The target is LSU ribosomal protein L7AE from Bacillales incertae sedis.

Target sequence: MAYDELRRASRRIVGAKAVRRALEAGGVRLVVVARDAEEHVIAPIVALARRTGVPIELVDSMVELGRASGIDVGASVVALPREEE

Starting nanobody, numbered sequentially: QVQLVESGGGLVQAGGSLRLSCAASGFISDSFQKYWYRQAPGKEREWVAAINGGGDYTRYADSVKGRFTISRDNAKNTVYLQMNSLKPEDTAVYYCNVLDTRNIARMRHYWGQGTQVTVSA

No experiments stand behind these structures and binding outcomes; all are predictions.

## Design 1: I104V

The starting nanobody could not be placed reliably on the target, so its CDR3 residue Ile104 had no assignable partners. I104V had a neutral influence on predicted binding. The placement stayed uncertain, and the starting sequence remained the current lead.

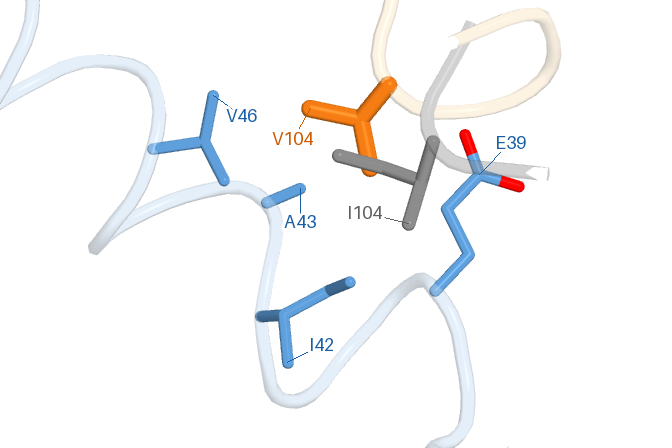
I104V near target Glu39, Ile42, Ala43 and Val46, with the old side chain gray, the new one orange and target residues blue. Throughout, dashed lines are the polar contacts of just the one model drawn; the text goes by what most predictions agree on, which may be fewer bonds.

## Design 2: H109F

H109F replaced a CDR3 histidine, also without defined contacts, with a nonpolar ring. Checked in silico, it looked like a downgrade and was dropped. No dependable pose emerged to explain why.

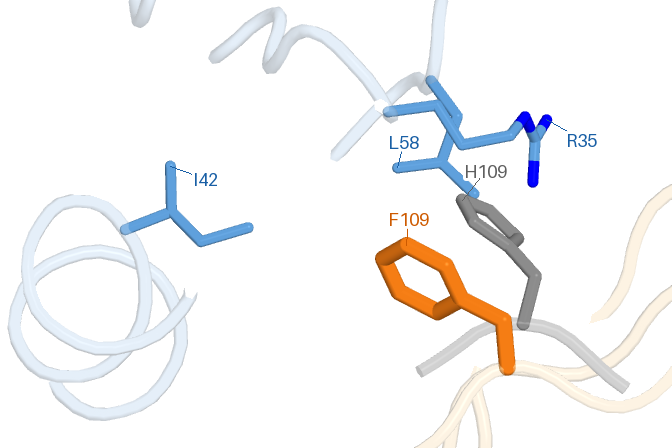
H109F near target Arg35, Ile42 and Leu58, with the old binder overlaid on the new pose.

## Design 3: L99Y

L99Y put a larger, aromatic side chain in place of CDR3 Leu99, whose partners were unknown. The substitution was expected to weaken the complex and was not kept. The binding mode remained unresolved, as did the cause.

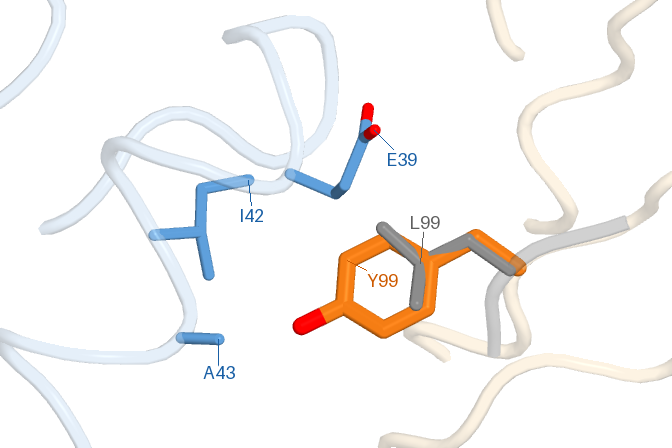
L99Y near target Glu39, Ile42 and Ala43, with the old binder overlaid on the new pose.

## Design 4: A50L

CDR2 Ala50 likewise had no defined contacts. After A50L, the binder was predicted to hold the target more tightly, and this design became the current lead. It adopted a credible pose, with Leu50 against target Met1 and Pro55. The longer side chain probably reached a hydrophobic patch that alanine could not.

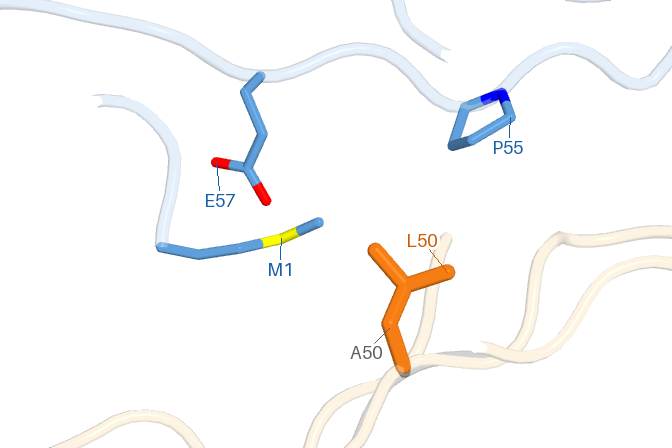
A50L near target Met1, Pro55 and Glu57, with the old binder overlaid on the new pose.

## Design 5: N52E

CDR2 Asn52 hydrogen-bonded to the backbone of target Gly53. With N52E, the modelled interaction was severely undermined, and no reliable pose remained. Glutamate cannot donate a side-chain hydrogen bond, and its charge may have been unwelcome beside backbone carbonyls.

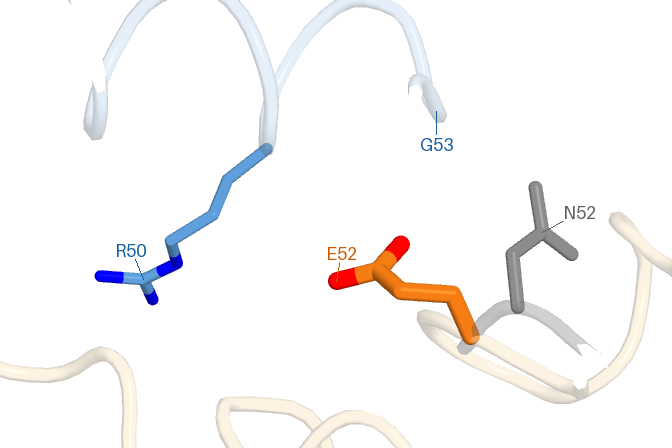
N52E near target Arg50 and Gly53.

## Design 6: I104V

In the A50L background, binder Ile104 rested against target Glu39 and Ile42. I104V had little influence on predicted binding and was not retained. Valine kept both partners and added target Ala43 and Val46, while binder Asp62 lost its salt bridge to target Arg8. These changes may have offset each other.

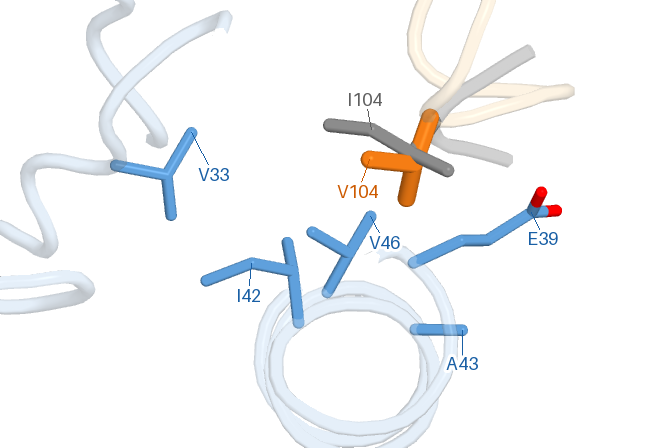
I104V near target Glu39, Ile42, Ala43 and Val46.

## Design 7: Q33M

CDR1 Gln33 lay against target Pro55 and Ile56 and hydrogen-bonded to the latter's backbone. In silico, Q33M looked like a downgrade. Methionine touched target Arg50 and Ile56 in a shifted pose, but the hydrogen bond was gone, as were those from binder Asn52 and Tyr57 to the target backbone. New packing apparently could not replace these polar anchors.

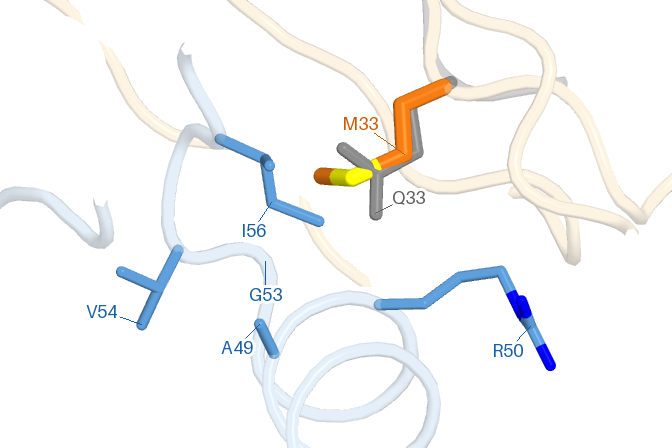
Q33M near target Arg50, Val54 and Ile56, with the old binder overlaid on the new pose.

## Design 8: T101A

CDR3 Thr101 contacted target Ile56. T101A was expected to weaken the complex. The pose moved, Ala101 met target Arg50, and binder Gln33 lost its hold on target Pro55 and Ile56. Threonine may have helped seat the binder along that strand.

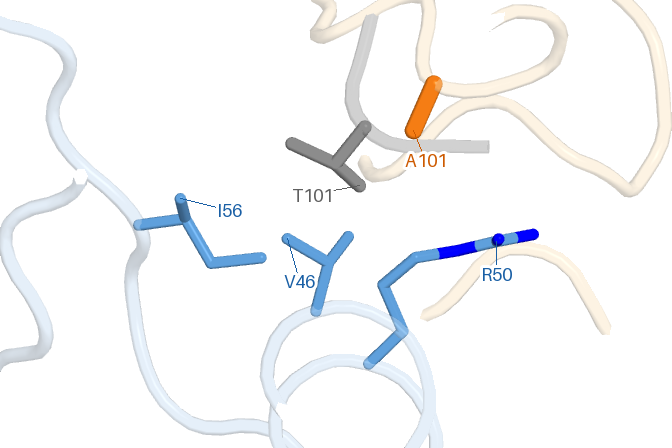
T101A near target Val46, Arg50 and Ile56.

## Design 9: L99Y

Binder Leu99 only grazed target Ile56 in the current lead. After L99Y, the binder was predicted to hold on far more loosely, and its placement became uncertain. Tyrosine had now fared poorly in both backgrounds, suggesting too little room for its ring despite leucine's light contact.

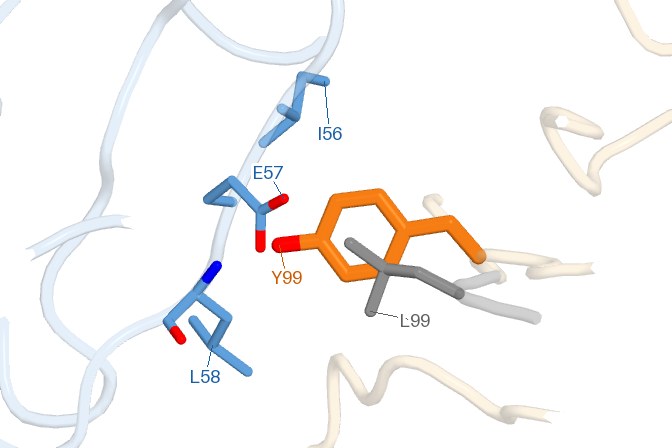
L99Y near target Ile56, Glu57 and Leu58.

## Design 10: Y35W

CDR1 Tyr35 hydrogen-bonded to the backbone of target Ile56 and to Glu57, against which it also packed. With Y35W, the computed interaction was essentially undisturbed, and the current lead stood. Tryptophan kept the packing but neither bond. Binder His109 gained a hydrogen bond to target Glu57, while binder Arg59 lost a salt bridge to target Glu5. Aromatic packing and the new bond may have covered the losses.

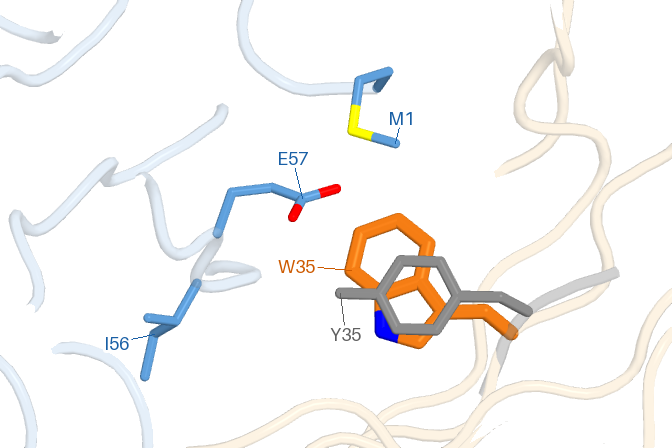
Y35W near target Met1, Ile56 and Glu57.

## Design 11: R102K

CDR3 Arg102 made only glancing contact with target Arg50. R102K was neutral for predicted binding and was not adopted. Lysine brushed the same residue, consistent with a peripheral position indifferent to which positive side chain it carried.

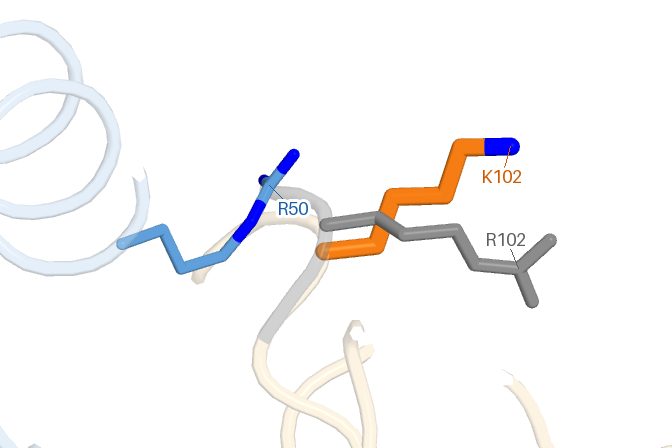
R102K near target Arg50.

## Design 12: M107W

CDR3 Met107 nestled against target Val46 and Leu58. Checked in silico, M107W looked like a major downgrade. The binder lost its defined pose, probably because a rigid indole could not fit where flexible methionine had.

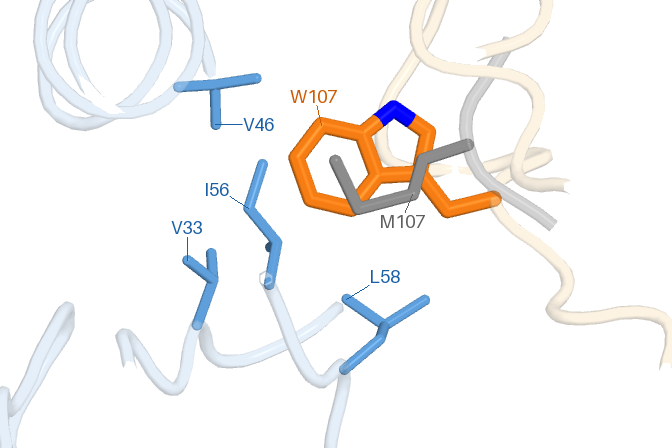
M107W near target Val33, Val46, Ile56 and Leu58.

## Design 13: Q33P

Q33P removed the binder glutamine that touched target Pro55 and bonded to the Ile56 backbone. It was expected to weaken the complex greatly, and no trustworthy pose remained. Like methionine, proline lacks the side-chain amide, and it may also have distorted the CDR1 backbone.

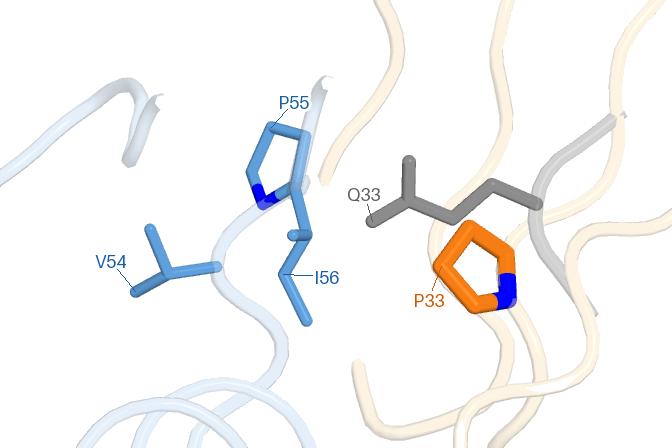
Q33P near target Val54, Pro55 and Ile56.

## Design 14: Y57A

CDR2 Tyr57 leaned on target Arg29 and Pro55 and hydrogen-bonded to the Arg29 backbone. After Y57A, the binder was predicted to hold on more tightly, so the substitution joined A50L in the current lead.

Alanine only skimmed target Arg51, Thr52 and Gly53, but the pose shifted. Binder Gln33 moved its hydrogen bond from the backbone of target Ile56 to that of Val54 and met Arg50, while binder Tyr35 traded packing on target Glu57 for Pro55. Removing the ring probably let these other residues settle better.

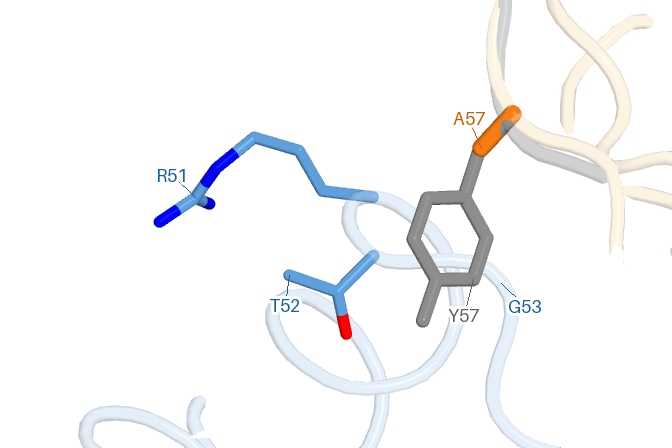
Y57A near target Arg51, Thr52 and Gly53, with the old binder overlaid on the new pose.

## Design 15: Y35D

Binder Tyr35 now lay against target Pro55 and still bonded to the Ile56 backbone. Y35D undermined the modelled interaction. Aspartate found no lasting partner, and binder Gln33 switched its bond back to target Ile56. Since tryptophan had been tolerated earlier, the position seemed to need aromatic bulk and reach.

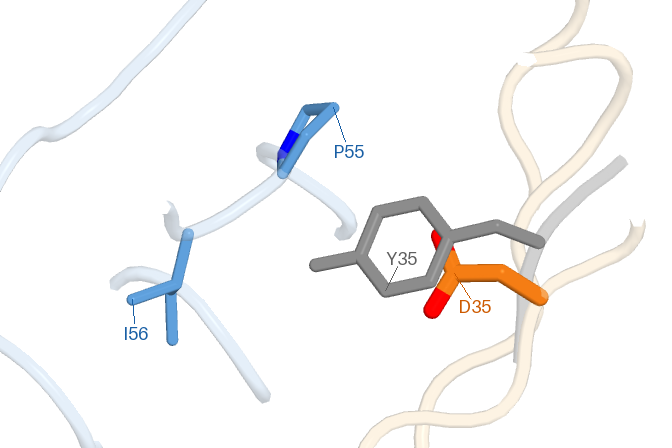
Y35D near target Pro55 and Ile56.

## Design 16: N52E

In the current lead, binder Asn52 hydrogen-bonded to the backbone of target Arg50 and Arg51. N52E strongly disfavored predicted binding, again leaving no reliable pose. Carbonyls exposed at the end of this target helix would plausibly welcome an amide and repel a carboxylate.

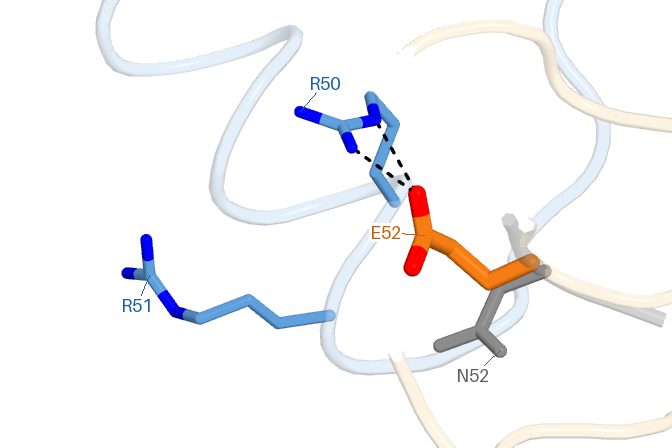
N52E near target Arg50 and Arg51.

## Design 17: R59N

CDR2 Arg59 hydrogen-bonded to the backbone of target Val28 and Thr52 and sat near the positively charged target Arg82. In silico, R59N looked like a major upgrade, and it entered the current lead.

Asparagine bonded to the backbone of target Gly53. Binder Leu50 gained contact with target Val54, and binder Ile104 left target Arg35 for Ala43 and Val46, although binder Thr101 and Ile104 lost hydrogen bonds. Relief of charge repulsion and a closer fit to the target loop may both have contributed.

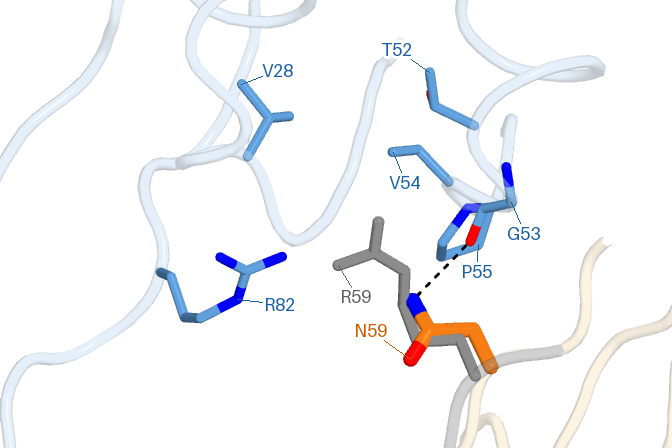
R59N near target Val28, Thr52, Gly53 and Arg82.

## Design 18: I104V

Binder Ile104 now packed against target Glu39, Ile42, Ala43 and Val46. I104V was expected to leave the complex about as stable, so isoleucine stayed. Valine touched target Arg35, Glu39 and Ile42, and its backbone hydrogen-bonded to Glu39. The two arrangements appeared to be of similar value.

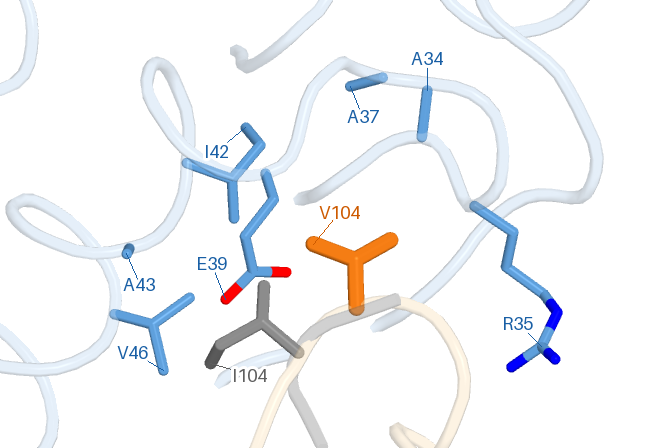
I104V near target Arg35, Glu39, Ile42, Ala43 and Val46.

## The final design and the target's preferences

The best design combined A50L, Y57A and R59N. It was predicted to bind far better than the starting nanobody, through a confidently modelled interface.

Final sequence: QVQLVESGGGLVQAGGSLRLSCAASGFISDSFQKYWYRQAPGKEREWVALINGGGDATNYADSVKGRFTISRDNAKNTVYLQMNSLKPEDTAVYYCNVLDTRNIARMRHYWGQGTQVTVSA

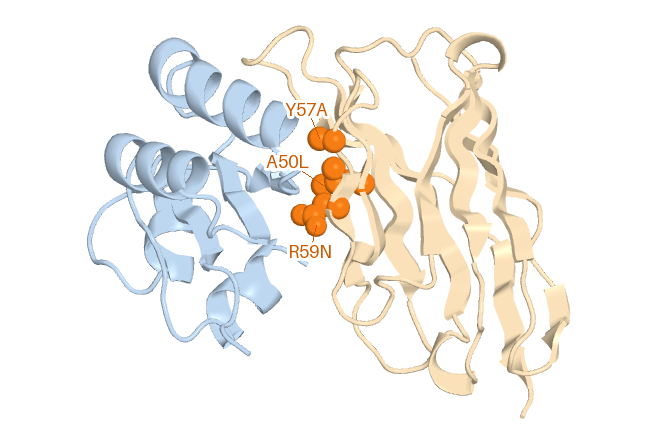
The final complex, with the target pale blue, the binder pale orange and the A50L, Y57A and R59N side chains as orange spheres.

The predictions favored neutral hydrogen-bonding side chains along the target backbone from Arg50 to Ile56. Binder Asn52, Asn59, Gln33 and Tyr35 engaged target Arg50, Gly53, Val54 and Ile56, respectively, and binder His109 also bonded to that Ile56 backbone. Amides suited binder positions 33, 52 and 59, while position 35 accepted tyrosine or tryptophan.

Around these bonds, the models favored moderately sized packing residues: binder Leu50 on the target's Gly53 to Pro55 loop, Leu99 on target Ile56, Thr101 on target Val46 and Arg50, and Met107 on target Val46 and Leu58. Isoleucine or valine served at binder position 104, and arginine or lysine at 102, while alanine outperformed tyrosine at 57. The framework also made contacts, untested by substitution: Tyr37, Arg45 and Trp111 met target Met1, Trp47 met target Pro55, and Glu44 formed salt bridges with target Arg7 and Arg8.

The predictions argued against acidic residues at binder positions 35 and 52, arginine at 59, methionine or proline at 33, and alanine at 50 or 101. They also disfavored tyrosine at 99, tryptophan at 107 and phenylalanine at 109, so none of the aromatic substitutions tried in CDR3 helped.